# Side-chain chemistry of a minibinder against a thioredoxin-type protein

A surface built largely from loops poses a mixed chemical problem: exposed hydrophobic side chains need covering, while the backbone groups and charges between them need polar partners or water. The site studied here was such a surface, on a thiol-disulfide isomerase or thioredoxin from Thiohalomonas denitrificans. All structures and binding effects described here were predicted by computation, not measured.

Target sequence: MKDMILRSASLVFLSLFFATAAPAASAPDAVWSVEGGELRLEQLRGKVVYLDFWASWCAPCRKSFPFMNELQTRYGEQGLVVVAVNLDKDRKLVEQFLAKYPAQFTVAYDPKGETAERFGLKGMPSSYLIDRDGEIRLSHVGFRDEDSRELEAGIRNVLEH

Starting 63-residue minibinder: MDFEVSDDALQRMRAAARDELEFQGIDDVTDEQIDRLLSDPEFYAKFLHFWRIIERARRRQQQ

The binder met the target through its first and third helices. Each step introduced mutations into the best design so far, called the reference, and was judged against it.

## Step 1: Val23, Met24 and Ser57

Valine in place of Phe23, methionine in place of Gln24 and serine in place of Ala57 seemed unfavorable to predicted binding. Valine kept the ring's contact with target Pro60 but exchanged Phe143 and Arg144 for Gly142. Methionine settled against target Pro60, while serine left target Glu117 and hydrogen-bonded to the Leu121 backbone. No single mutation could be blamed, and the starting design remained the reference.

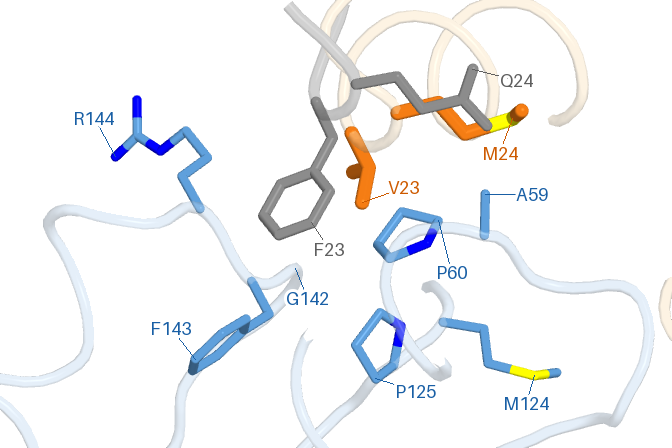
Val23 and Met24 near target Ala59, Pro60 and Gly142, with old side chains gray, new ones orange and target residues blue. These views use one predicted model apiece and draw its polar contacts as dashes; some don't hold up in repeat predictions, and the text doesn't count them.

## Step 2: Ile23

With isoleucine in place of Phe23, the binder was predicted to bind more readily. The branched side chain left the ring's partners for target Val141. Binder Glu20 now packed against target Met124 and hydrogen-bonded to its backbone, and the backbone of binder Glu22 bonded to target Arg144. Isoleucine probably let the first helix seat better, and this design became the reference.

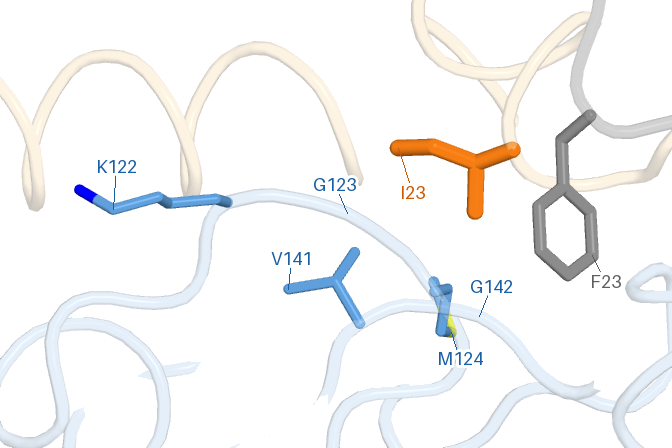
Ile23 near target Met124 and Val141, with the old binder laid onto the new pose.

## Step 3: Ile20, Met24 and Trp60

Isoleucine in place of Glu20, methionine in place of Gln24 and tryptophan in place of Arg60 drew a strongly unfavorable prediction and were discarded. No reliable pose emerged. Isoleucine could not supply glutamate's hydrogen bond to target Met124, nor tryptophan arginine's salt bridge to target Glu117, so lost polar pairing was a plausible cause.

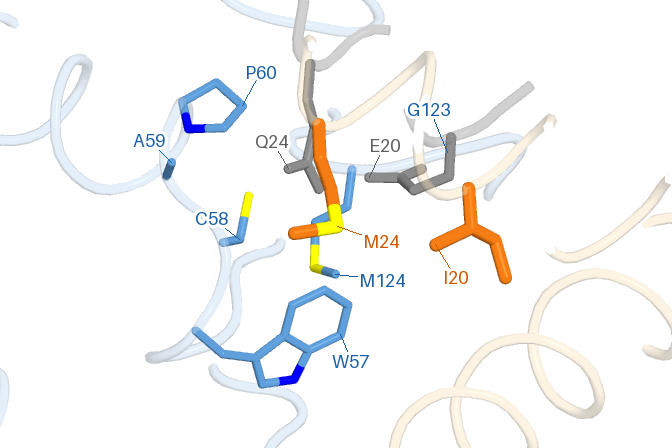
Ile20 and Met24 near target Trp57, Pro60 and Met124.

## Step 4: His56

Predicted affinity with histidine in place of Arg56 turned out lower. Arginine had formed a salt bridge with target Glu117 and a hydrogen bond to the Lys112 backbone. Histidine, shorter and mostly neutral, still packed against and hydrogen-bonded to Glu117, but binder Arg60 also lost its bridge there. Reach and charge both appeared to matter, and arginine stayed.

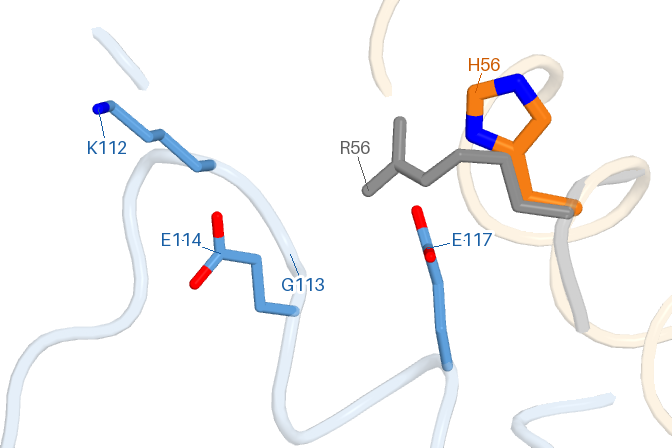
His56 near target Lys112 and Glu117.

## Step 5: Leu57

With leucine in place of Ala57, modelled binding deteriorated sharply. Leucine added target Leu121 to alanine's partners, Glu117 and Gly120. However, binder Ile54 lost target Leu121 and Lys122, and binder Glu22 lost target Arg144. Despite new packing by binder Phe43 and Lys46, leucine's shape may have unsettled its neighbors, and it was dropped.

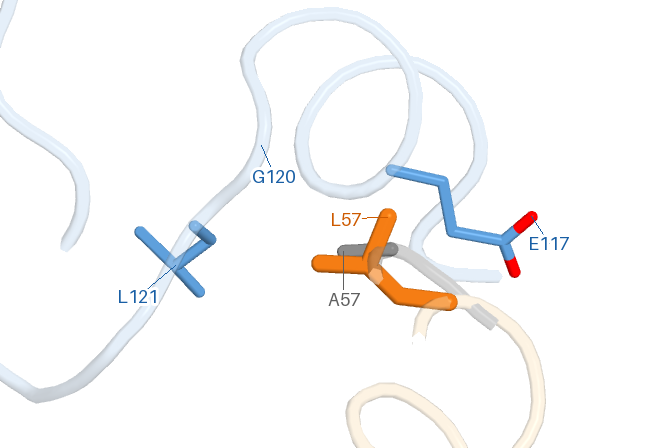
Leu57 near target Glu117, Gly120 and Leu121.

## Step 6: Ala23

The computed call for alanine in place of Ile23 was a loss. Alanine lay against target Ala59 and Pro60 instead of Val141. Binder Glu20 returned from target Met124 to the Ala59 backbone, where it had begun, and binder Glu22 released target Arg144. A methyl group was apparently too small to hold the helix in its newer position, so isoleucine was retained.

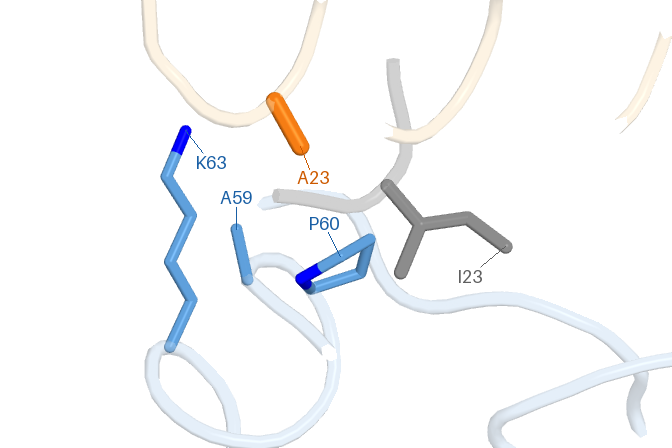
Ala23 near target Ala59 and Pro60, with the old binder laid onto the new pose.

## Step 7: Ala23, Leu50 and Lys60

Alanine in place of Ile23, leucine in place of Phe50 and lysine in place of Arg60 seemed highly unfavorable to predicted binding and were rejected. The binder could not be placed with confidence. Alanine had already fared poorly alone, and removing the ring that covered target Trp57, Gly123 and Met124 may have deepened the loss, although lysine's share was unknown.

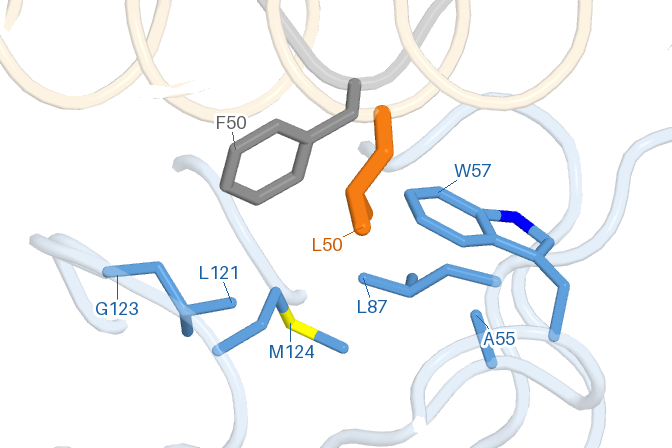
Leu50 near target Trp57, Gly123 and Met124.

## Step 8: Gln20 and Ile57

With glutamine in place of Glu20 and isoleucine in place of Ala57, the binder was expected to bind more readily. Glutamine preserved the packing on target Trp57 and Met124 and the bond to the Met124 backbone; a neutral amide can donate to backbone carbonyls and is cheaper to bury than a carboxylate. Isoleucine touched the same target residues that leucine had, and binder Ile54 again lost target Leu121, so contacts did not explain the contrast with step 5. Both mutations entered the reference, their separate contributions unresolved.

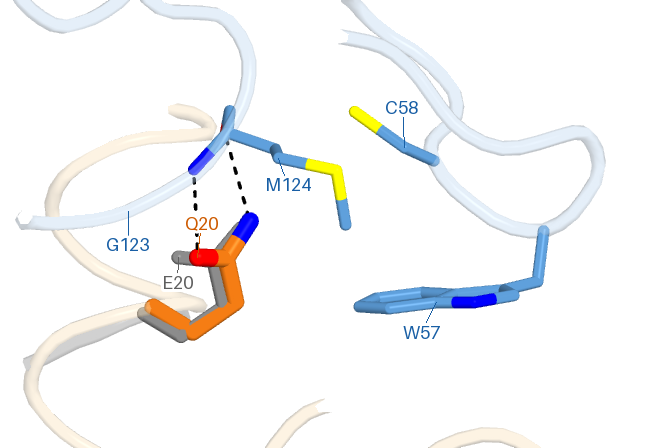
Gln20 near target Trp57 and Met124.

## Step 9: Arg24, Arg25 and Val54

Arginine in place of both Gln24 and Gly25, with valine in place of Ile54, drew a strongly unfavorable prediction and was set aside. Position 24 left target Pro60, neither arginine found a lasting partner, and valine only grazed target Lys122. Binder Gln20 lost its packing on target Met124, and binder Ile23 lost target Val141. Replacing a flexible loop glycine may have helped dislodge the first helix.

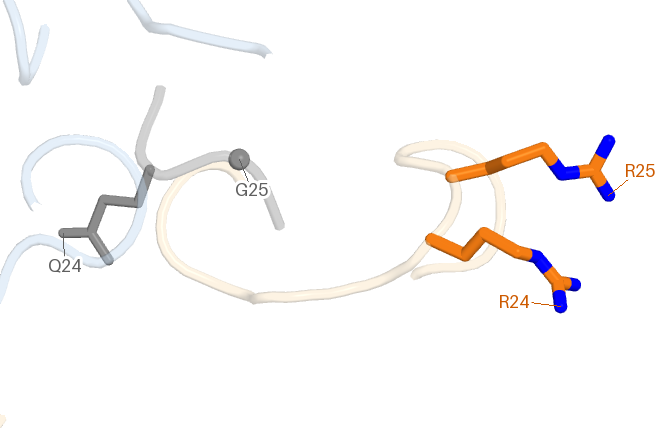
Arg24 and Arg25, with the old binder laid onto the new pose and no target residue close enough to draw.

## Step 10: Leu17, Ala46 and Tyr50

Predicted affinity with leucine in place of Ala17, alanine in place of Lys46 and tyrosine in place of Phe50 turned out higher. Position 17 stayed clear of the target. Tyrosine kept target Trp57 and Met124 while exchanging Gly123 for Leu87. Alanine kept target Trp57 and ceded Leu93 to binder Glu42, while binder Phe43 and Phe47 closed on the tryptophan. Fuller enclosure of its indole ring plausibly explained the gain, and all three mutations were carried forward.

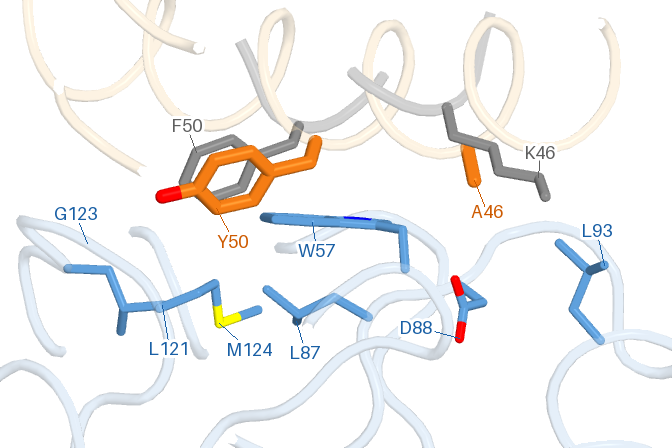
Ala46 and Tyr50 near target Trp57, Leu87 and Leu93.

## Step 11: Trp20, Val43 and Met50

With tryptophan in place of Gln20, valine in place of Phe43 and methionine in place of Tyr50, modelled binding deteriorated severely. No dependable pose was found. All three original residues had touched target Trp57, so the mutations probably dismantled its enclosure. None was kept.

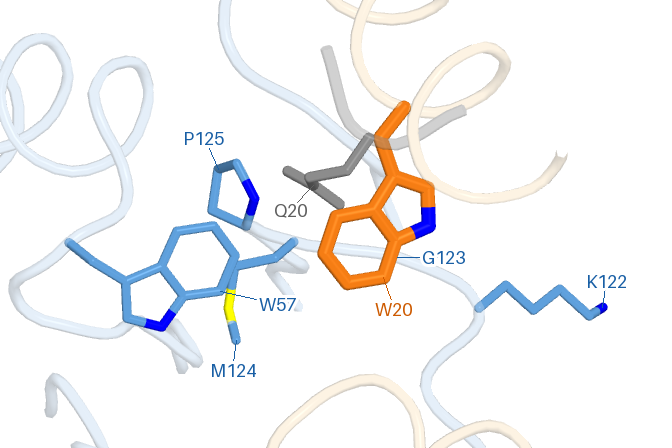
Trp20 near target Trp57 and Met124.

## Step 12: Ile50, Gln56 and Arg61

The computed call for isoleucine in place of Tyr50, glutamine in place of Arg56 and arginine in place of Gln61 was a large loss. Isoleucine gained target Ala55 but lost Met124. Glutamine gave up the salt bridge to target Glu117 and the bond to Lys112, and the new arginine merely brushed the target, apparently too loosely to compensate. The reference stood.

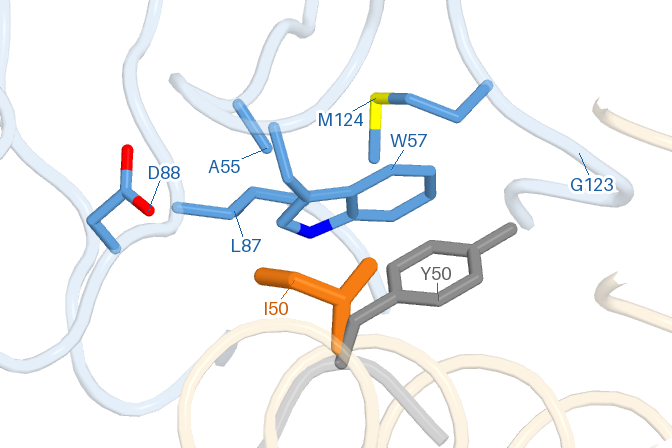
Ile50 near target Ala55, Trp57 and Leu87.

## Step 13: Met24, Leu46 and Lys53

Methionine in place of Gln24, leucine in place of Ala46 and lysine in place of Ile53 seemed very unfavorable to predicted binding and were abandoned. The pose was too uncertain to interpret. Leucine might have crowded target Trp57, or lysine brought an unpaired charge to where isoleucine had rested on target Gly113.

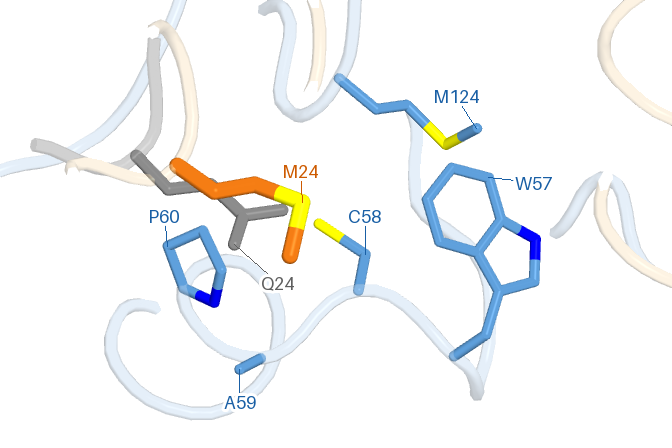
Met24 near target Ala59 and Pro60.

## Step 14: Arg22, Phe51 and Lys58

With arginine in place of Glu22, phenylalanine in place of Trp51 and lysine in place of Arg58, the binder was predicted to bind more readily. Position 22, which had lost steady contact, regained its backbone hydrogen bond to target Arg144, while the other two remained off the interface. That bond required no particular side chain, so the contacts explained little. This design became the reference.

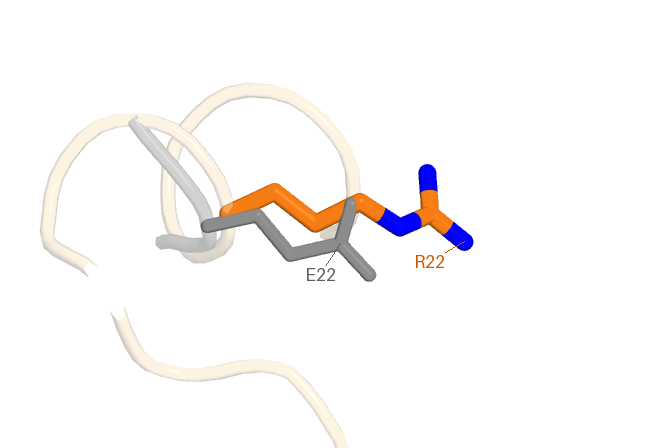
Arg22, with no target residue close enough to draw.

## Step 15: Trp43 and Gln53

Tryptophan in place of Phe43 and glutamine in place of Ile53 drew an unfavorable prediction and were not adopted. Both kept their packing partners, target Trp57 and Gly113 respectively, and added hydrogen bonds to the target backbone at Trp57 and Pro111. Binder Arg56, however, stopped packing against target Glu117. The new bonds may not have repaid the cost of stripping water from polar groups.

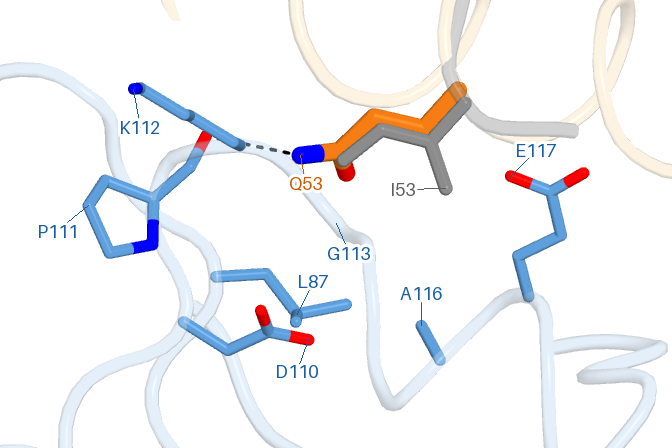
Gln53 near target Pro111 and Gly113.

## Step 16: Arg24, Val60 and Asn61

Predicted affinity with arginine in place of Gln24, valine in place of Arg60 and asparagine in place of Gln61 turned out far lower. Position 24 still rested on target Pro60, and position 61 remained peripheral. Valine lost the salt bridge to target Glu117, the likeliest cause, and the reference was unchanged.

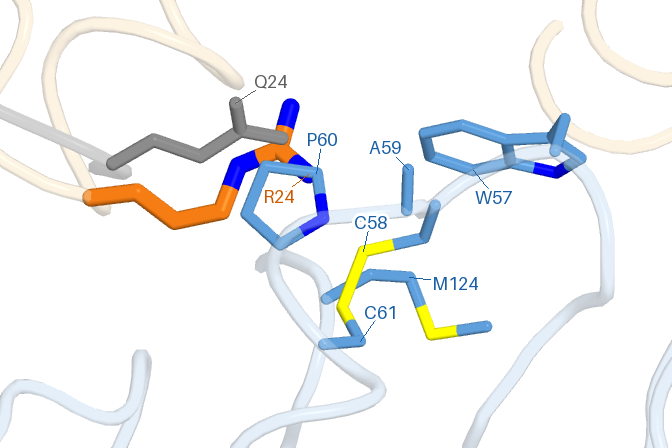
Arg24 near target Ala59 and Pro60.

## The final design

The design from step 14 was the best overall, with a confidently modelled interface and much better predicted binding than the start. It combined Leu17, Gln20, Arg22, Ile23, Ala46, Tyr50, Phe51, Ile57 and Lys58.

Final sequence: MDFEVSDDALQRMRAALRDQLRIQGIDDVTDEQIDRLLSDPEFYAAFLHYFRIIERIKRRQQQ

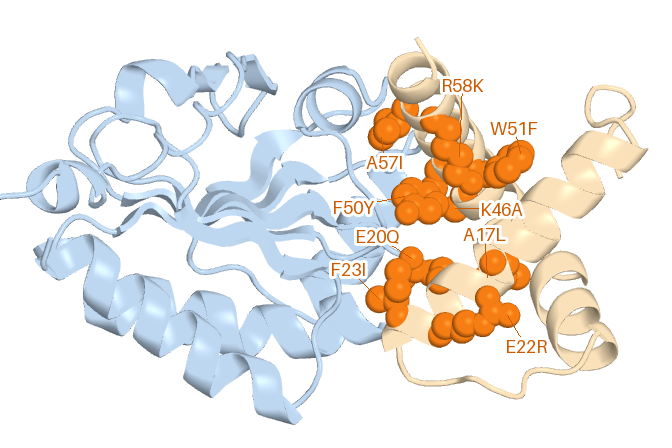
The final complex, with the target pale blue, the binder pale orange and side chains that differ from the start as orange spheres.

## What the target wants from a binder

The predictions favored enclosing target Trp57 with aromatic residues at binder positions 43, 47 and 50, beside a small alanine at 46. On the first helix, they favored isoleucine at 23 against target Val141 and glutamine at 20 bonding to the target Met124 backbone, with binder Gln24 resting on target Pro60. On the third, they favored arginines at 56 and 60 paired with target Glu117, and isoleucines at 53, 54 and 57 covering target Gly113, Gly120 and Leu121. Binder His49, never varied, bonded to the backbones of target Leu87 and Pro111.

Single mutations argued against alanine at binder position 23, histidine at 56 and leucine at 57. Combined mutations argued, less decisively, against removing the ring at 50, placing hydrophobic residues at 20 or polar ones at 53, and replacing the arginine at 60. Added contacts did not by themselves ensure better predicted binding, so each mutation had to be judged by its effect on the whole interface.